User: How does a nanobody grip a surface where greasy side chains lie among polar groups and exposed backbone? It has to cover the first without burying the others unpaired. The target is a minor capsid protein from Eubacteriales.

Target sequence: MSILQALQDFLEGYEGMELRPLGEILTDLTRAAPPSYSLAPAGGGTATQDVVGNRYYPSRYHFFALECAGDEADRAENYDFLESLASWLEDQEDQGNYPELPGRYSVEGIAVQYATLYDISQNGAGLYQVQIELTIKKEVVPNG

Starting nanobody: EVQLVESGGGLVQAGGSLRLSCVASGITIETRLMAWYRQPPGNERDWVATILYDIKIYADSVKGRFTVSRDNAKNTLYLQMNSLEPEDTATYYCWDQASEIWGQGTLVTVSS

Expert: It needs matching shapes and well-placed hydrogen bonds. All structures and binding effects here are model predictions, and experiments might disagree. Numbering runs sequentially along each chain, without an antibody scheme. Mutations are always in the nanobody, and each mutant is compared with the incumbent, the best design so far.

User: What do Thr50→Arg and Leu52→Glu do in CDR2?

Expert: Thr50 grazes target Phe64, while Leu52 rests on target Leu22 and Leu127. The mutant is predicted to bind far more weakly, with no reliable pose. Putting charges against greasy side chains is probably costly.

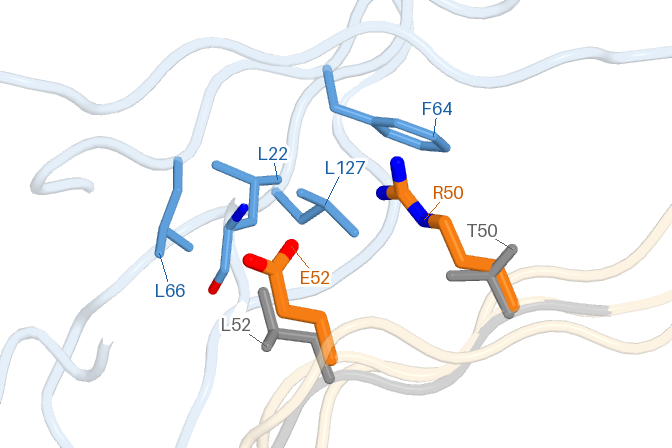
Leu52→Glu and Thr50→Arg overlaid on the earlier pose near Leu22, Phe64 and Leu127, with old side chains gray, new ones orange and target residues blue. In every panel, a dashed line is a polar contact in that particular model; the discussion ignores those that don't recur across predictions.

User: And Thr31→Asp with Ile55→Val?

Expert: Thr31 in CDR1 skims target Gly23 and Glu24; Ile55 in CDR2 lies against target Asp119, Ser121 and Leu127. The pair is predicted to strengthen binding and becomes the incumbent. Val55 meets target Tyr118, while Asp31 remains peripheral. A smaller residue 55 may seat more easily, though neither mutation is isolated.

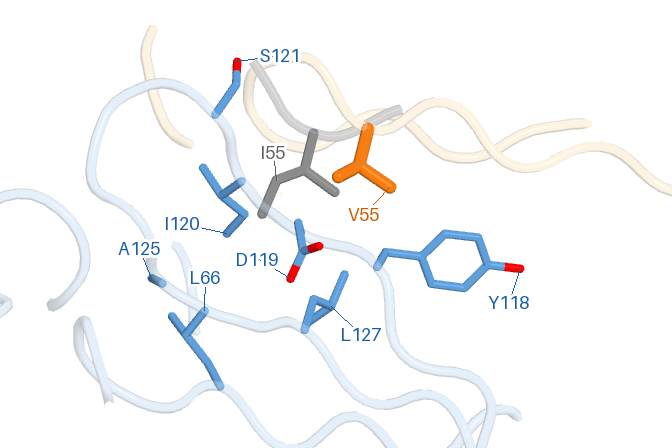
Ile55→Val beside target Tyr118, Asp119, Ser121 and Leu127.

User: What about Ile57→Pro and Ala98→Ser?

Expert: Ile57 in CDR2 touches target Tyr118, and Ala98 in CDR3 touches target Pro21. The predicted effect is negative. Pro57 keeps Tyr118, but Ser98 makes no lasting contact. The pose shifts, and nanobody Tyr53 leaves target Leu26 and Ile120, which may explain the cost.

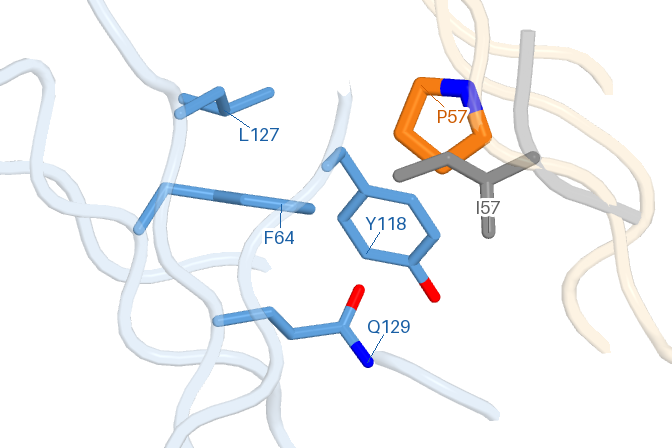
Ile57→Pro near target Tyr118 and Gln129.

User: Trp95→Phe with Glu100→Asp?

Expert: In CDR3, Trp95 covers target Ala40 and Pro41, while Glu100 has no steady partner. Predicted binding is much weaker, and no dependable pose emerges. Phenylalanine may be too small to replace the indole ring.

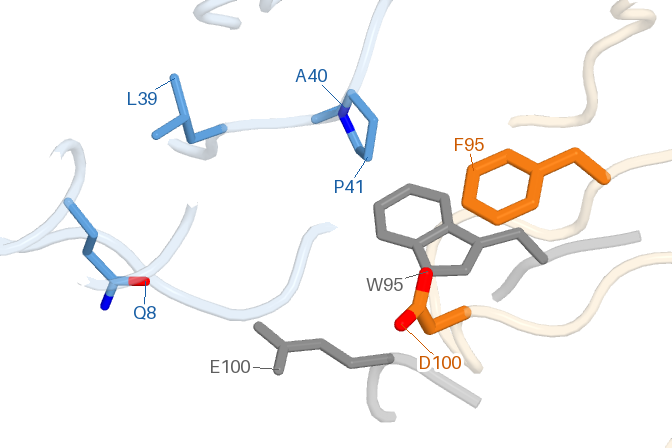
Trp95→Phe and Glu100→Asp, with target Ala40 and Pro41.

User: How do Leu33→Met and Val55→Asp fare?

Expert: Leu33 in CDR1 contacts target Leu22 and Phe64, and Val55 contacts target Tyr118. These mutations are predicted to weaken binding greatly, leaving the pose uncertain. Aspartate near target Asp119 could be repelled, and methionine may fit less snugly.

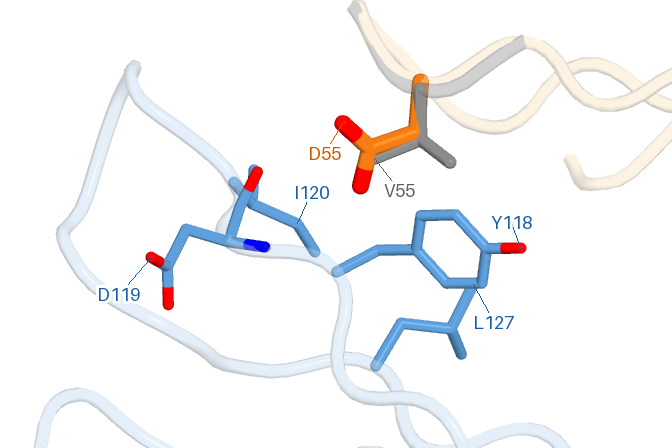
Val55→Asp overlaid on the earlier pose near target Tyr118 and Asp119.

User: Suppose Leu33→Glu comes with Ala98→Leu.

Expert: The original residues touch target Leu22 and Phe64, and Pro21, respectively. The predicted effect is strongly negative, without a credible pose. A buried carboxylate or crowding near Pro21 could be responsible.

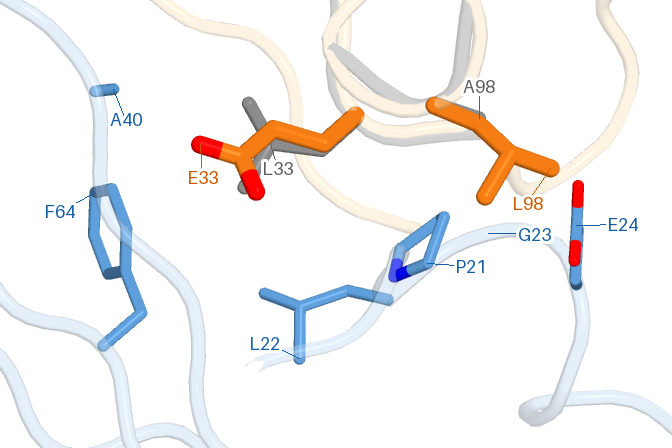
Leu33→Glu and Ala98→Leu overlaid on the earlier pose by target Pro21, Leu22 and Phe64.

User: What happens with Thr50→Arg and Tyr53→Phe?

Expert: Thr50 brushes target Phe64, and Tyr53 in CDR2 leans on target Leu26 and Ile120. This mutant is predicted to bind more weakly. Arg50 hydrogen-bonds to target His62 and lies on Phe64, while Phe53 keeps its neighbours and adds target Gln122. However, nanobody Gln97 loses its bond to the target's Leu22 backbone, perhaps offsetting those gains. Since Arg50 permits a pose here, Glu52 looks the likelier cause of the earlier disruption.

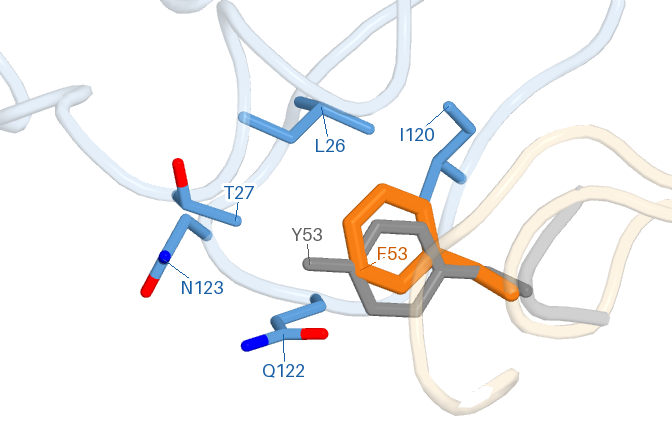
Tyr53→Phe among target Leu26, Ile120 and Gln122.

User: And Asp54→Gly plus Ala98→Phe?

Expert: Asp54 in CDR2 hydrogen-bonds to target Ser121, including its backbone, and Ala98 sits on target Pro21. Together they are predicted to weaken binding. Gly54 has no steady contact, and Phe98 lies on target Gly23 instead. The lost hydrogen bonds plausibly contribute.

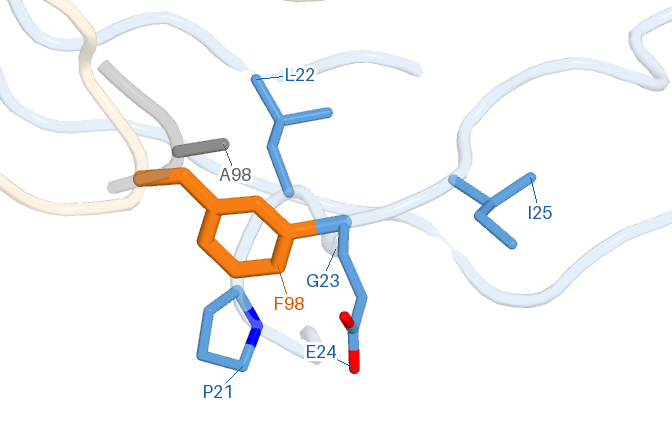
Ala98→Phe near target Pro21 and Gly23.

User: Thr50→Ser with Gln97→Gly?

Expert: Thr50 hardly reaches target Phe64, whereas Gln97 in CDR3 hydrogen-bonds to target Ser38 and the Leu22 backbone. The predicted effect is negative. Both new residues merely skim the target and the pose moves, suggesting that Gln97 helps hold the nanobody in register.

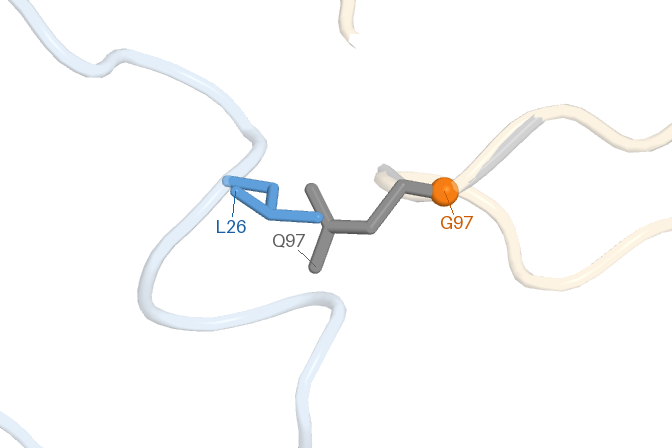
Gln97→Gly near target Leu26, with the old binder overlaid on the new pose.

User: What of Leu33→Ser and Glu100→Asp?

Expert: Leu33 nestles against target Leu22 and Phe64; Glu100 holds no regular contact. The mutant is predicted to bind much more weakly, and its placement is unreliable. Serine probably leaves that greasy patch uncovered, although Asp100 cannot be cleared of blame.

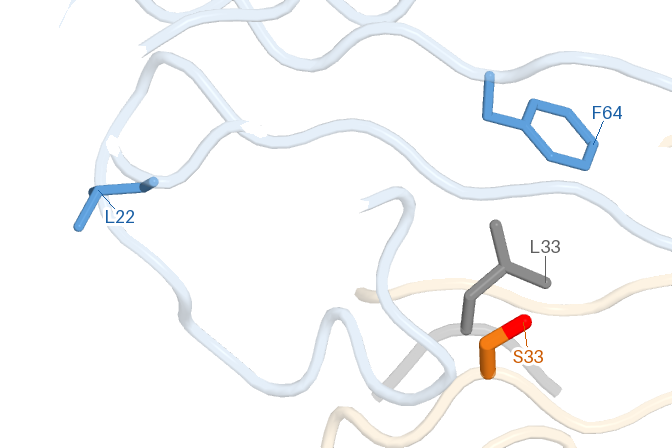
Leu33→Ser beside target Leu22 and Phe64.

User: How about Val55→Ala with Ile57→Pro?

Expert: Both old residues touch target Tyr118. This mutant is predicted to bind more tightly and becomes the incumbent, retaining Asp31. Ala55 fits against target Ile120 and Leu127, and Pro57 spans target Tyr118 and Gln129. Nanobody Leu52 gains Ile120, while framework Trp47 gains Gln129 and a backbone hydrogen bond to target Ala42. Compact residues may let CDR2 settle closer. Pro57 also appeared in a losing mutant, so its company seems to matter.

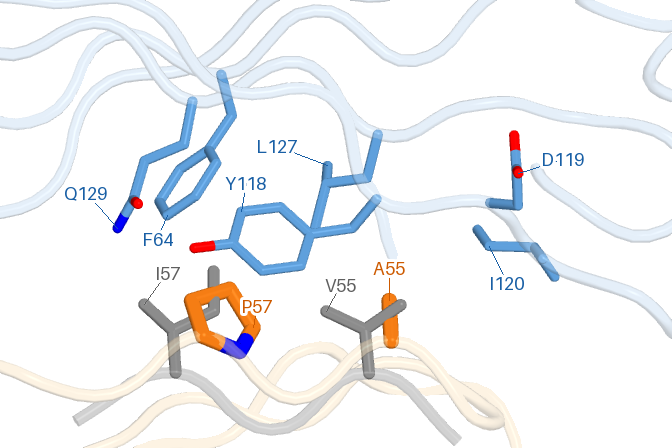
Val55→Ala and Ile57→Pro against target Tyr118, Ile120, Leu127 and Gln129.

User: Tyr53→Ile and Gln97→Val?

Expert: Tyr53 contacts target Leu26, Ile120 and Gln122, while Gln97 bonds to target Leu22 and Ser38. The pair is predicted to weaken binding sharply, with no trustworthy pose. Losing a broad ring and a hydrogen-bonding amide together may loosen both loops.

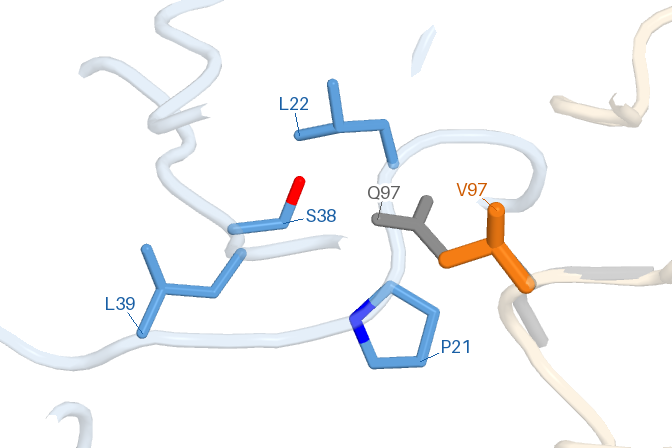
Gln97→Val overlaid on the earlier pose near target Leu22 and Ser38.

User: What do Leu52→Trp and Ala55→Tyr do?

Expert: Leu52 and Ala55 share target Ile120 and Leu127. The predicted effect is heavily negative, and the complex has no convincing arrangement. Two large rings probably overcrowd this patch.

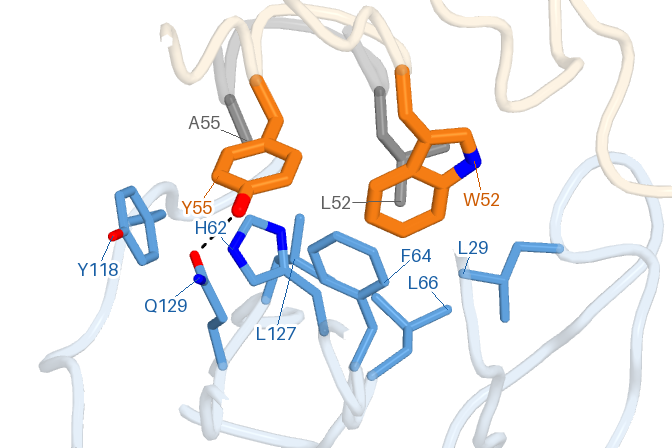
Ala55→Tyr and Leu52→Trp near target Leu66, Tyr118 and Leu127.

User: And Thr28→Asp with Leu52→Tyr?

Expert: Thr28 in CDR1 lacks a steady contact, and Leu52 touches target Ile120 and Leu127. Predicted binding is about unchanged, so the incumbent stays. Asp28 remains unengaged. Tyr52 keeps both partners, adds target Leu29 and Leu66, and hydrogen-bonds to the Leu29 backbone. Nanobody Gln97 loses target Ser38, possibly cancelling the gain. A ring can apparently fit at 52 while 55 stays small.

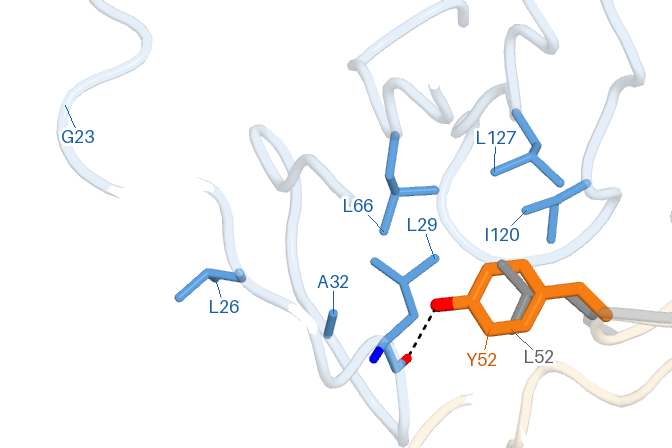
Leu52→Tyr among target Leu29, Leu66, Ile120 and Leu127.

User: What follows from Ala55→Gln and Ala98→Ile?

Expert: Ala55 meets target Ile120 and Leu127, and Ala98 meets target Pro21. The mutant is predicted to bind far more weakly. Gln55 touches target Asp119 and Leu127 and bonds to the Ala125 backbone, but Ile98 finds no stable partner. Nanobody Leu52 and Tyr53 both lose Ile120, as though the extra bulk lifts CDR2 away.

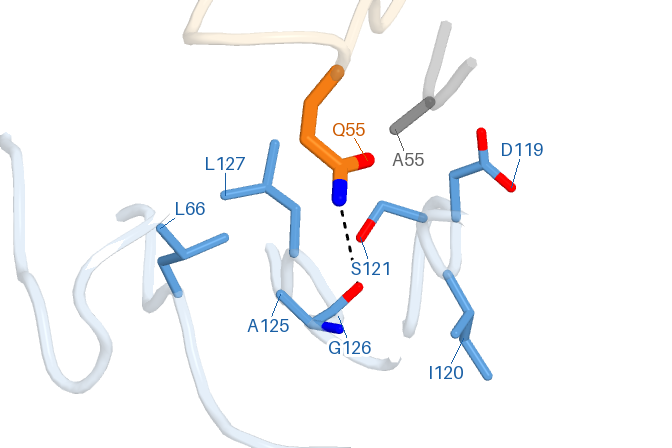
Ala55→Gln near target Asp119, Ala125 and Leu127.

User: Leu33→Ile with Ala98→Met?

Expert: Leu33 rests on target Phe64 and Ala98 on target Pro21. The predicted effect is markedly negative. Ile33 moves to target Ile25 and Met98 to target Glu24. Both original contacts vanish, suggesting that shape matters as well as greasiness.

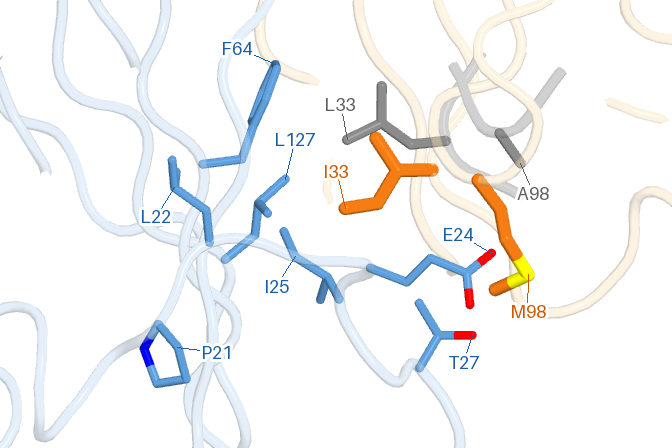
Leu33→Ile and Ala98→Met near target Pro21, Glu24, Ile25 and Phe64.

User: And Tyr53→Phe with Pro57→Gly?

Expert: Tyr53 lies on target Leu26, Ile120 and Gln122, and Pro57 on target Tyr118 and Gln129. These mutations are predicted to weaken binding severely, leaving no well-defined pose. Phe53 kept its contacts in an earlier mutant, so suspicion falls more on glycine's flexibility and missing side chain.

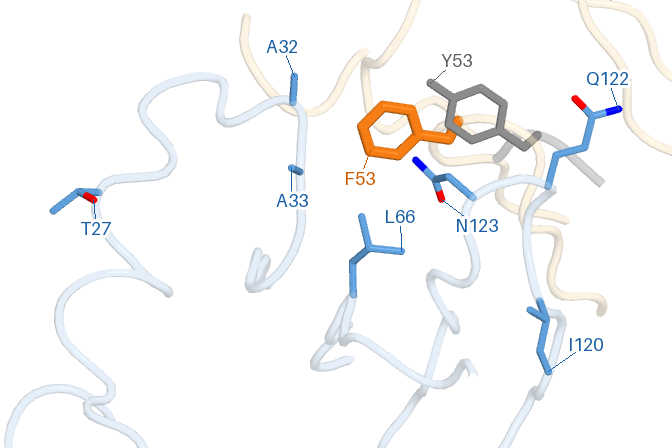
Tyr53→Phe near target Ile120, Gln122 and Asn123.

User: Which design is best overall, and what does this target want?

Expert: The best carries Thr31→Asp, Ile55→Ala and Ile57→Pro. It is predicted to bind far more tightly than the start, with a confidently modelled interface.

Final nanobody: EVQLVESGGGLVQAGGSLRLSCVASGITIEDRLMAWYRQPPGNERDWVATILYDAKPYADSVKGRFTVSRDNAKNTLYLQMNSLEPEDTATYYCWDQASEIWGQGTLVTVSS

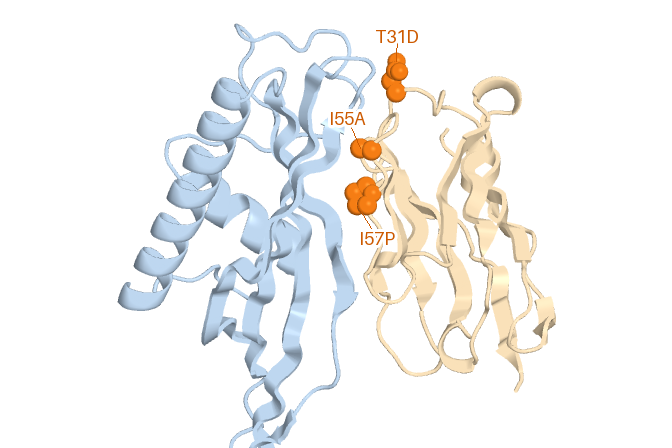
The final complex, with the target pale blue, the binder pale orange and side chains that differ from the start as orange spheres.

The predictions favor a closely fitted, largely nonpolar CDR2: leucine or tyrosine at 52 and a ring at 53 over target Ile120, with compact Ala55 beside Leu127 and Pro57 on Tyr118. They also favor keeping Leu33 on target Phe64, Trp95 on Ala40 and Pro41, and small Ala98 on Pro21.

Polar groups belong where they have partners. Asp54 bonds to target Ser121, Gln97 to Ser38 and the Leu22 backbone, and framework Tyr37 and Trp47 to the backbone of Pro41 and Ala42.

The predictions disfavor carboxylates at 33, 52 or 55, bulk at 55 or 98, and glycine at 54, 57 or 97. Because the mutations all come in pairs, each of these preferences is an inference.